Molecular recognition of NapF by a helical minibinder

The target is the ferredoxin-type protein NapF from Thalassotalea, or possibly one domain of it. Its site consists mostly of loops, with a few helical residues, and offers acidic, polar and aromatic side chains.

Target sequence: MATLRHVDLSRRRFLRVQARQAVTHFRLPWSISEQHFVSHCTQCQQCLDVCETNIIELDSDGLPYLNFSKNECTFCGACFDKCPEPLFRDKSEPAFFGQLNIKTSCLAQQQIFCQSCADSCDQQAIRFAYKQAVPTPEIDQQACNQCGACISVCPNQSTELINTENIDLNRRSRL

Starting minibinder, 79 residues: GEEEKMIEKMKKALELLKEYVKEKGTRDTKRVVKSIERMIEEPGFEYAVKNLGEQYIEQRVVYNFKDEELLEEVKKILQ

A model of the two together, with the target as the first chain:
């Protein structure tokens, strides 16, 4: 999009529309925004060295992102503290703009006993109420801190964390 | 009744798991023990035990602890 500098005002509208659709991954915890991260990350890779759960990987542009497939974010703040660039919001804010989702491929939703996601959840945000023969998961999104612990433990890869940054940015821009 | 006896066995299995994680526990296995404890305390559990039985704990031990001696001890308690 930046390569279109010689176009008229319609390029600016086009860029705003494209920006609301861009974010599908998670940068480091407490990142200000995708646009800010891309603009200011120097690709020094120091954050990879300090992640105690080794979930920081590089995308195709050499920029760090979080891969929850094997482990969780512990919110230790080591990547935040190590990064020499001003990429971050306050640590008292939610670390991610996300929403936990449990897909229909969930074993419990197919009446196969499983509670692995609740077993991993320190926030007790995933509850299996005894409403049927094989209880199924219910998510308290307000309790969920989006650590990703329930993703790697899922035997059928049915849990995911969905990035909602575009929704949050739209709400903030209307203020 | 039989539900009460099974719940008593599940509580005994839980105590074994609590002792295990004091000595050999990881963050993951300690989480599982806390989750099992919450499960037993959840309202309505005594009625659910009719449908789930001893596998309610055995599956979690198999999947999360990867310790066959522990699994055999748990199975003995739940028999």
């Amino acid at each position: 999009m930046a390569t279109l500098r010689h176009v008229d005002l319609s390029r600016r509208r086009f860029l705003r529309v494209q920006a609301r659709q861009a974010v599908t991954h998670f940068r480091l915890p407490w990142s200000i925004s995708e646009q800010h991260f891309v603009s200011h990350c120097t690709q020094c890779q120091q954050c990879l060295d300090v992640c105690e759960t080794n979930i920081i990987e590089l995308d195709s542009d050499g920029l760090p992102y979080l891969n929850f497939s094997k482990n969780e974010c512990t919110f230790c703040g080591a990547c935040f503290d190590k990064c020499p660039e001003p990429l971050f919001r306050d640590k008292s804010e939610p670390a991610f703009f996300g929403q936990l989702n449990i897909k229909t491929s969930c074993l419990a939703q197919q009446q196969i006993f499983c509670q692995s996601c609740a077993d991993s959840c320190d926030q007790q945000a995933i509850r299996f109420a005894y409403k049927q023969a094989v209880p199924t998961p219910e998510i308290d999104q307000q309790a969920c801190n989006q650590c990703g612990a329930c993703i790697s433990v899922c035997p059928n890869q049915s849990t995911e964390l969905i990035n909602t940054e575009n929704i949050d940015l739209n709400r903030r821009s209307r203020l | 009744g039989e539900e009460e006896k099974m719940i008593e066995k599940m509580k005994k299995a839980l105590e074994l798991l609590k002792e295990y994680v004091k000595e050999k526990g990881t963050r993951d296995t300690k989480r599982v023990v806390k989750s099992i404890e919450r499960m037993i305390e959840e309202p309505g559990f005594e009625y659910a035990v009719k449908n789930l039985g001893e596998q309610y704990i055995e599956q979690r031990v198999v999947y999360n602890f990867k310790d066959e001696e522990l699994l055999e001890e748990v199975k003995k308690i739940l028999q």

Every structure and effect described here is computed, and none is measured.

At the start, the binder's second helix presents Arg27 and Arg31 to target Glu72 and Asp122, and Ser35 to target Asp119. Its third and fourth helices lie against target Phe113 and Tyr130, while binder Arg60 reaches target Gln115 and Asp119. Each step mutates the running best, initially this design, and is judged against it.

The first step changes glycine 44 to tyrosine, in a binder loop that grazes target Tyr130, and glutamine 59 to isoleucine, where the fourth helix rests on target Phe113. The calculation strongly disfavors the pair. No reliable placement emerges, so contacts cannot explain the result, though the loop may need the backbone freedom of glycine.

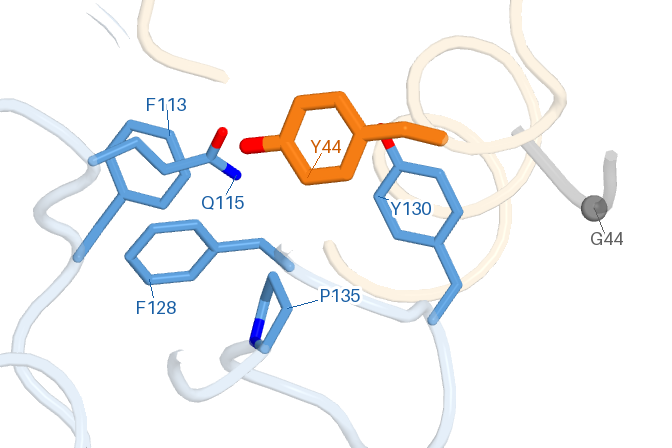
Glycine 44 to tyrosine, overlaid on the earlier pose near target Phe113, Phe128 and Tyr130, with the old residue gray, the new one orange and target residues blue. Throughout, dashed lines are the polar contacts of just the one model drawn; a bond that most other predictions lack is treated as absent in the text.

The second step combines methionine 39 to lysine, asparagine 51 to glutamate and glutamine 59 to asparagine. The methionine's backbone hydrogen-bonds to target Tyr130, the asparagine brushes target Ala133, and the glutamine lies on target Phe113. This set is predicted to be helpful and becomes the running best. The binder shifts, and its Lys39 makes a hydrogen bond to target Gln115 and a salt bridge to target Asp119, while positions 51 and 59 keep their partners. Binder Asp28 and Tyr63 settle on target Val153 and Leu107, respectively, although polar links to target Gln124 and Arg127 are lost. The new charge pair and seating plausibly outweigh those losses, but no single mutation can be credited.

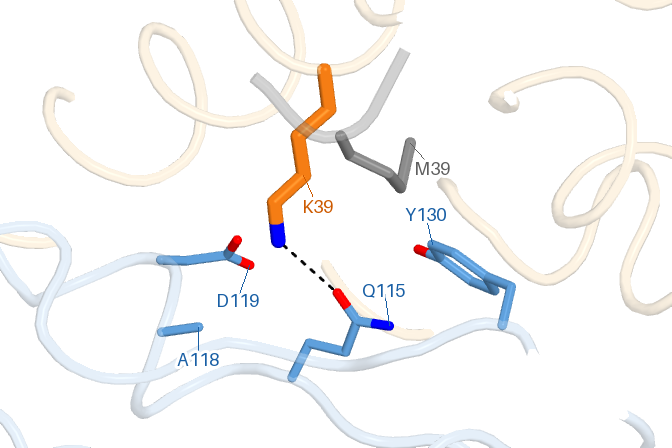
Methionine 39 to lysine, with target Gln115, Asp119 and Tyr130.

In the third helix, step three takes tyrosine 47 to threonine and glutamate 51 to histidine. The tyrosine has no lasting partner on the target, and the glutamate only skims target Ala133. The variant is favored by the calculation, and both mutations carry forward. Binder Thr47 now meets target Tyr130, and His51 sits against target Ala133, suggesting a closer fit of helix to loop.

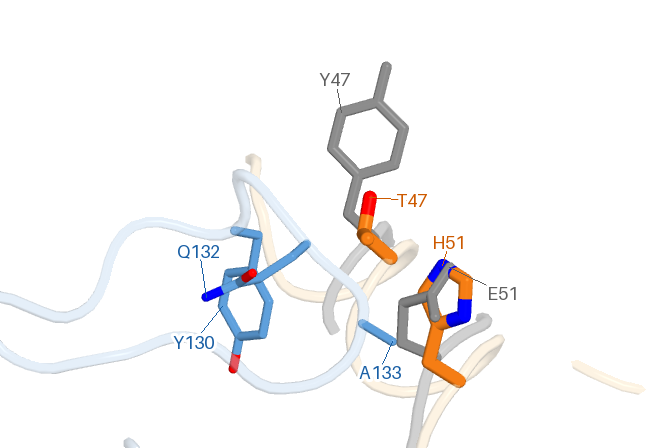
Tyrosine 47 to threonine and glutamate 51 to histidine, with target Tyr130, Gln132 and Ala133.

Step four changes tyrosine 63 to threonine, replacing a fourth-helix ring that lies against target Leu107, Cys114 and Pro155. By the model, this design is much less likely to bind. Threonine holds no steady contact, and binder Asp28 and Asn64 lose target Val153 and Ser116. The short side chain probably cannot span this nonpolar patch.

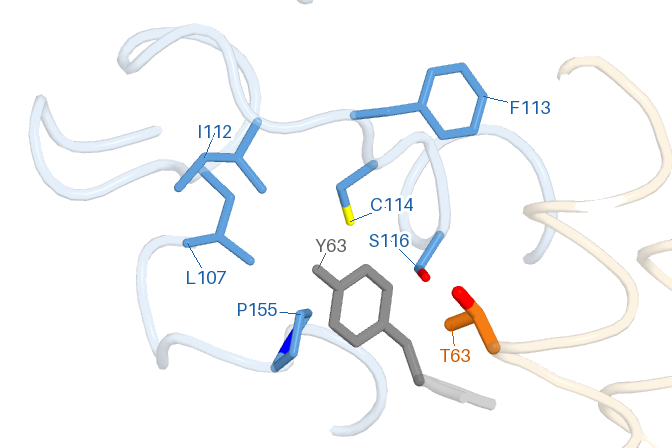
Tyrosine 63 to threonine, with target Leu107, Cys114 and Pro155.

Step five pairs glutamine 55 to arginine with arginine 60 to alanine. The glutamine grazes target Phe113, whereas Arg60 hydrogen-bonds to target Gln115 and forms a salt bridge with target Asp119. The pair is predicted to be very harmful. Binder Ala60 scarcely reaches the aspartate, and Arg55 only grazes the phenylalanine. Losing the polar bonds of Arg60 is the likely cost, even though binder Lys39 gains a salt bridge to that aspartate.

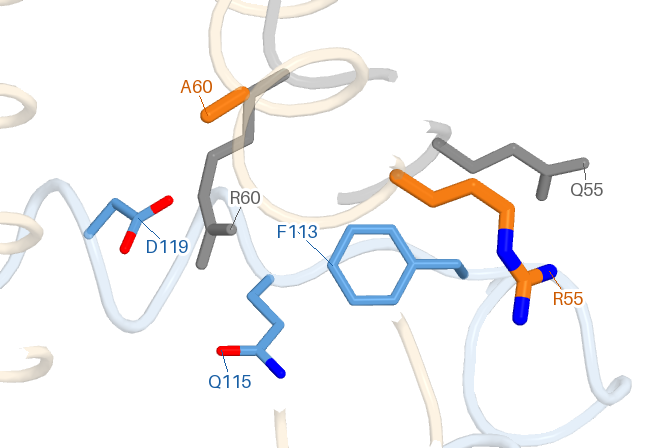
Glutamine 55 to arginine and arginine 60 to alanine, with target Phe113, Gln115 and Asp119.

Step six introduces arginine 27 to threonine, arginine 31 to valine and tyrosine 56 to phenylalanine. Both arginines pair with target Glu72, Arg31 also engages target Asp122 and Ser120, and the tyrosine lightly touches target Phe113 and Tyr130. The combination is heavily disfavored by the calculation. The binder cannot be placed with confidence, perhaps because the target's acidic patch has lost its positive partners.

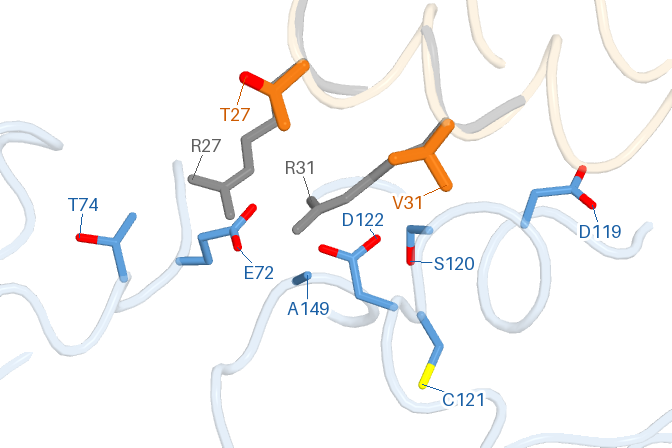
Arginine 27 to threonine and arginine 31 to valine, overlaid on the earlier pose near target Glu72, Ser120 and Asp122.

Step seven returns histidine 51 to glutamate, where the histidine rests on target Ala133. The model rates this design more likely to bind, and it becomes the running best. Glutamate lies against the same alanine, so the contacts do not explain the preference. The design now differs from that of step two only by binder Thr47, which isolates the threonine as a predicted benefit.

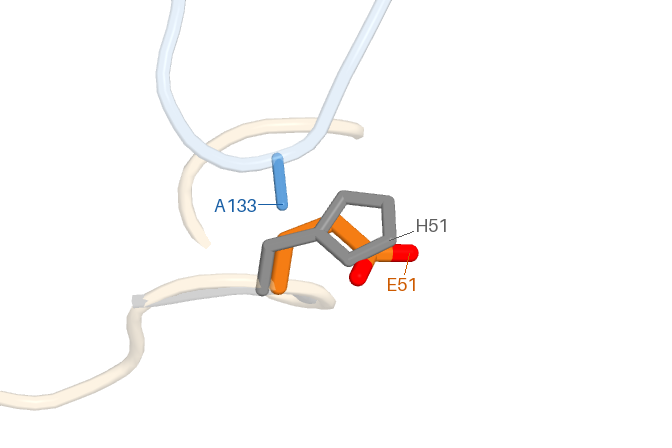
Histidine 51 to glutamate, with target Ala133.

Step eight makes three mutations: alanine 48 to methionine against target Tyr130, glutamate 51 to tryptophan against target Ala133, and tyrosine 63 to leucine against target Leu107, Cys114 and Pro155. The predicted harm is large. The methionine and tryptophan keep the old partners, but the leucine merely brushes target Ser116, and binder Tyr56 and Asn59 lose interactions with target Phe113. As in step four, the missing ring is a reasonable suspect, though here it is not isolated.

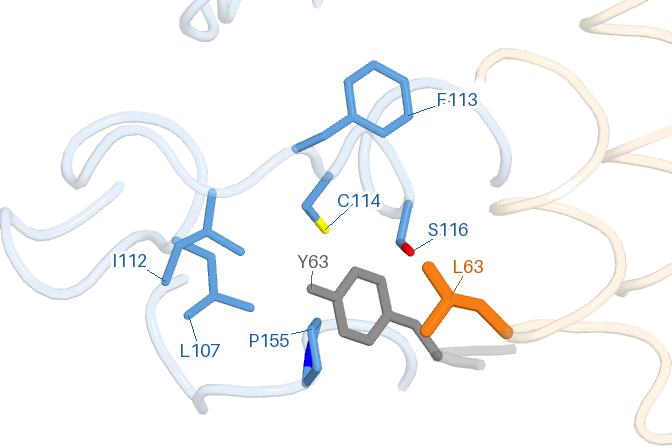
Tyrosine 63 to leucine, with target Leu107, Cys114, Ser116 and Pro155.

In step nine, alanine 48 to leucine accompanies tyrosine 56 to aspartate, at positions resting on target Tyr130 and Phe113, respectively. The calculation disfavors them by a wide margin. Binder Leu48 only skims target Tyr130 and Pro135, while Asp56 still meets the phenylalanine. The leucine may fit poorly, and a carboxylate against a nonpolar ring probably sheds water without compensation.

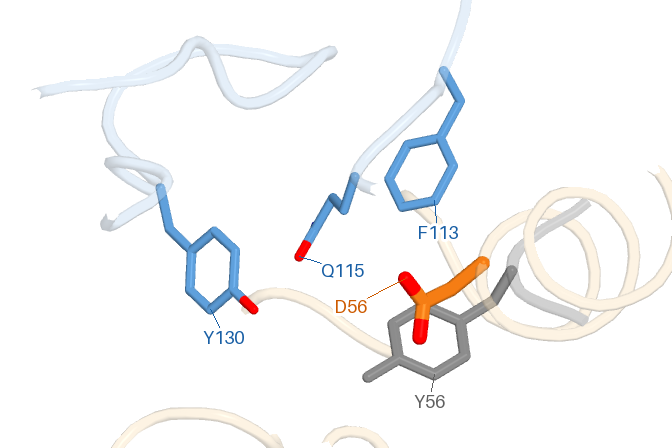
Tyrosine 56 to aspartate, with target Phe113, Gln115 and Tyr130.

Step ten changes glutamate 51 to leucine, beside target Ala133, and tyrosine 56 to phenylalanine, beside target Phe113. The result is less likely to bind, by the model. Binder Leu51 turns to target Tyr130, Phe56 makes only glancing contacts, and Lys39 loses its hydrogen bond to target Gln115. The more hydrophobic pair may rearrange the packing at the expense of that bond.

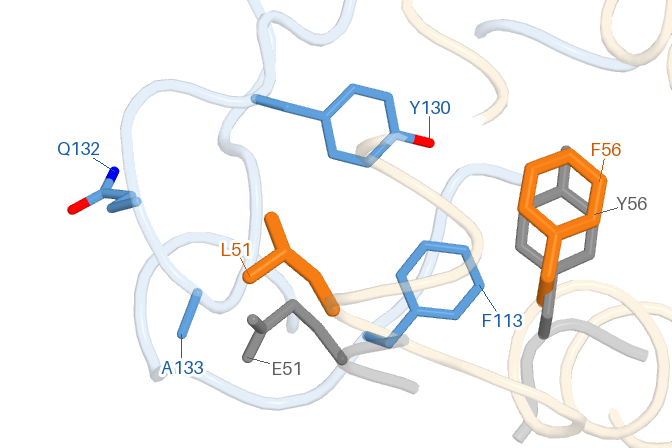
Glutamate 51 to leucine and tyrosine 56 to phenylalanine, with target Phe113, Tyr130 and Ala133.

Step eleven takes arginine 27 to serine and leucine 52 to phenylalanine. The arginine bonds to target Asn71 and Glu72, and the leucine lies on target Phe113. Together they are predicted to be severely harmful, and no dependable complex results. Serine cannot form the salt bridge and the larger ring may crowd its neighbor, but these possibilities cannot be separated.

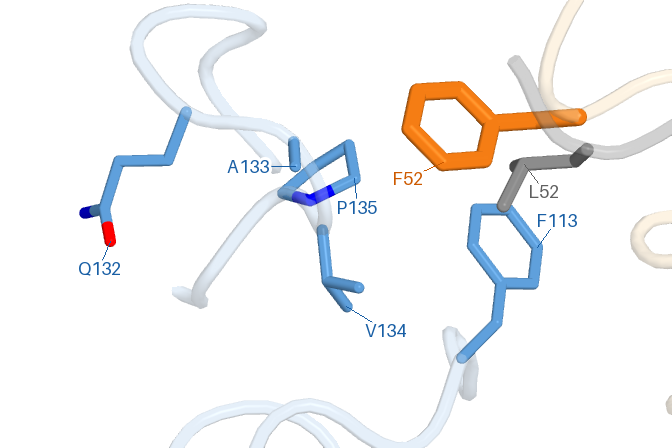
Leucine 52 to phenylalanine, overlaid on the earlier pose near target Phe113, Ala133 and Pro135.

Step twelve combines arginine 31 to tyrosine, leucine 52 to proline and asparagine 59 to glutamine. The arginine bridges target Glu72 and Asp122; the other two touch target Phe113, the asparagine also bonding to its backbone. The variant is sharply disfavored by the calculation, and its position on the target is uncertain. Lost charge pairing or a helix distorted by proline could each be responsible.

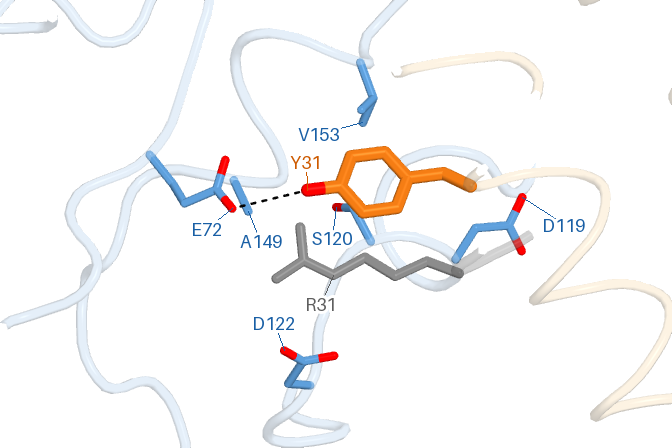
Arginine 31 to tyrosine, overlaid on the earlier pose near target Glu72, Ser120 and Asp122.

Step thirteen changes arginine 27 to tyrosine, arginine 38 to glutamine and arginine 60 to alanine. These arginines respectively pair with target Glu72, graze target Gln124 and pair with target Asp119. Binding becomes far less likely by the model, which finds no convincing placement. Removing so much positive charge opposite an acidic surface is the probable cause.

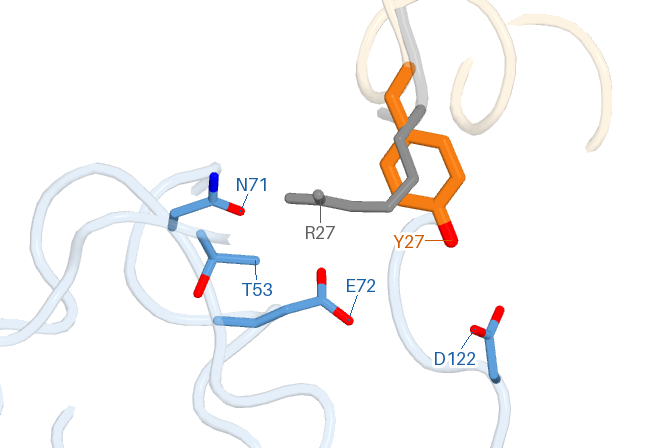
Arginine 27 to tyrosine, with target Thr53, Asn71, Glu72 and Asp122.

Step fourteen is the single mutation alanine 48 to glutamate, where the methyl group rests on target Tyr130. It is predicted to do substantial harm. Glutamate still touches the ring, so the contacts offer no explanation. Because the variants with methionine and leucine here also fare badly, limited room is a plausible inference, with charge perhaps adding to the cost.

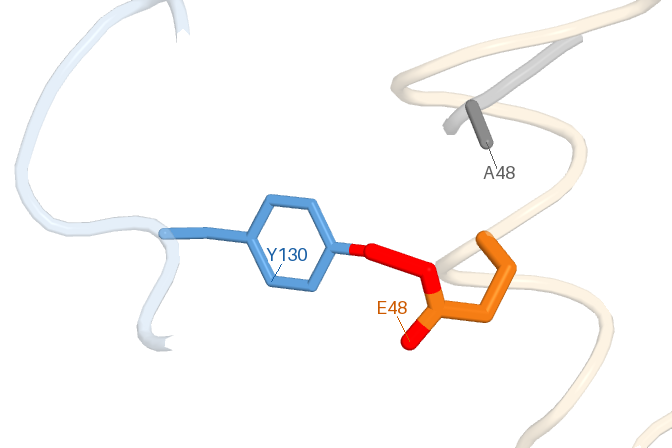
Alanine 48 to glutamate, with target Tyr130.

Step fifteen joins valine 32 to asparagine with asparagine 64 to leucine. The valine just reaches target Asp119, and Asn64 hydrogen-bonds to target Ser116. The calculation disfavors the exchange. Binder Asn32 gains a hydrogen bond to the aspartate, and Leu64 lies on target Val153. Another bond to an already well-partnered carboxylate may not repay the one lost at the serine.

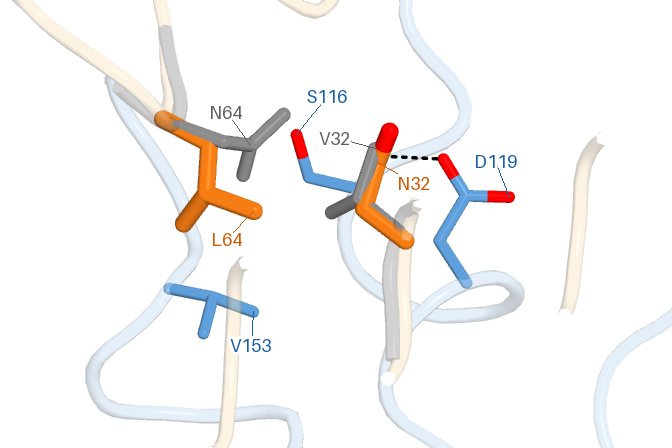
Valine 32 to asparagine and asparagine 64 to leucine, with target Ser116, Asp119 and Val153.

Step sixteen changes valine 61 to methionine, at a fourth-helix position without a consistent target contact. The model makes this variant much less likely to bind. Methionine has no such contact either, yet binder Asp28, Asn59 and Tyr63 lose interactions with target Val153, Phe113 and Leu107. The longer side chain may disturb how the binder's own helices fit together.

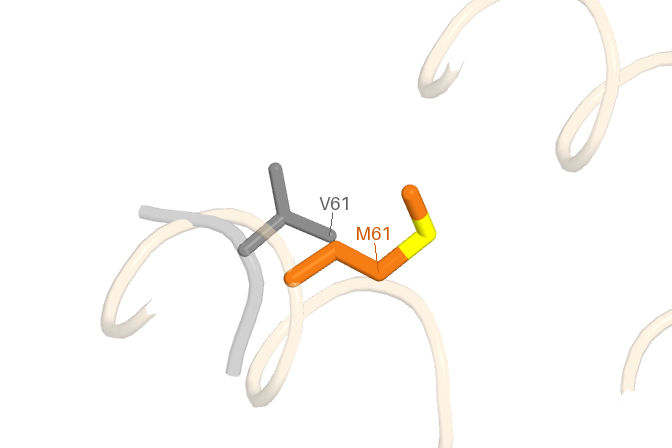
Valine 61 to methionine, with no target residue near enough to draw.

Step seventeen takes tyrosine 56 to leucine, replacing a ring that leans on target Phe113. The mutation is strongly disfavored by the calculation. Leucine finds no lasting partner and the binder shifts, bringing its Gln55 onto the phenylalanine but breaking hydrogen bonds from its Asn59 and Arg60. Tyrosine may set the position of this helix, a role that neither aspartate nor phenylalanine appears to fill in the combinations tried.

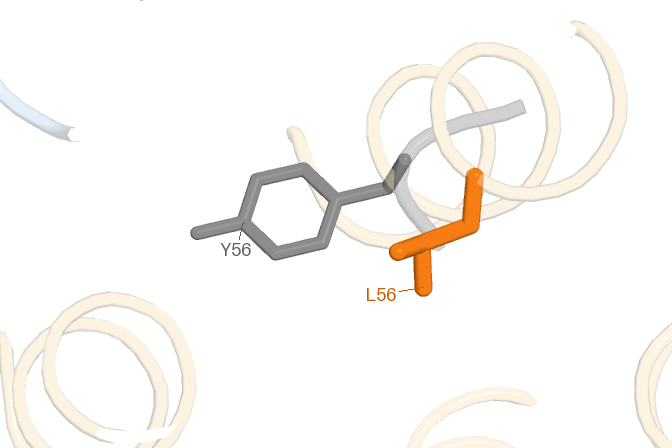
Tyrosine 56 to leucine, with the old binder overlaid on the new pose and no target residue near enough to draw.

The overall best is the design from step seven, which the calculation greatly favors over the start and models with a confident interface. It carries methionine 39 to lysine, tyrosine 47 to threonine, asparagine 51 to glutamate and glutamine 59 to asparagine.

Final sequence: GEEEKMIEKMKKALELLKEYVKEKGTRDTKRVVKSIERKIEEPGFETAVKELGEQYIENRVVYNFKDEELLEEVKKILQ

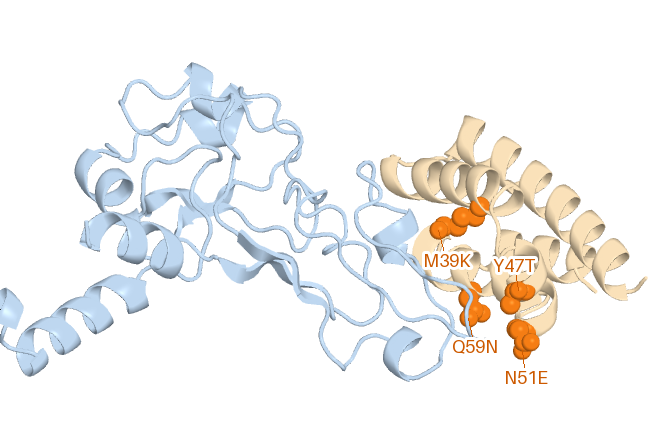
The whole final complex, with the target pale blue, the binder pale orange and side chains that differ from the start as orange spheres.

Against this target, the predictions favor long positive side chains opposite the acidic and polar residues: binder Arg27 and Arg31 at the patch formed by target Glu72 and Asp122, and binder Lys39 and Arg60 around target Gln115 and Asp119. The evidence for these comes from combined mutations. Small polar residues complete the network, with binder Ser35, Asn59 and Asn64 bonding to target Asp119, the Phe113 backbone and Ser116.

For packing, the predictions favor binder Tyr63 on target Leu107, Cys114 and Pro155, and binder Tyr56 and Leu52 on target Phe113. Target Tyr130 is best met by the binder's compact Thr47 and Ala48, and binder position 51 prefers glutamate to histidine. The changes to avoid, by the model, are stripping away the salt-bridging arginines, replacing either interface tyrosine, enlarging position 48, and lengthening Val61 to methionine, even though it makes no steady contact with the target.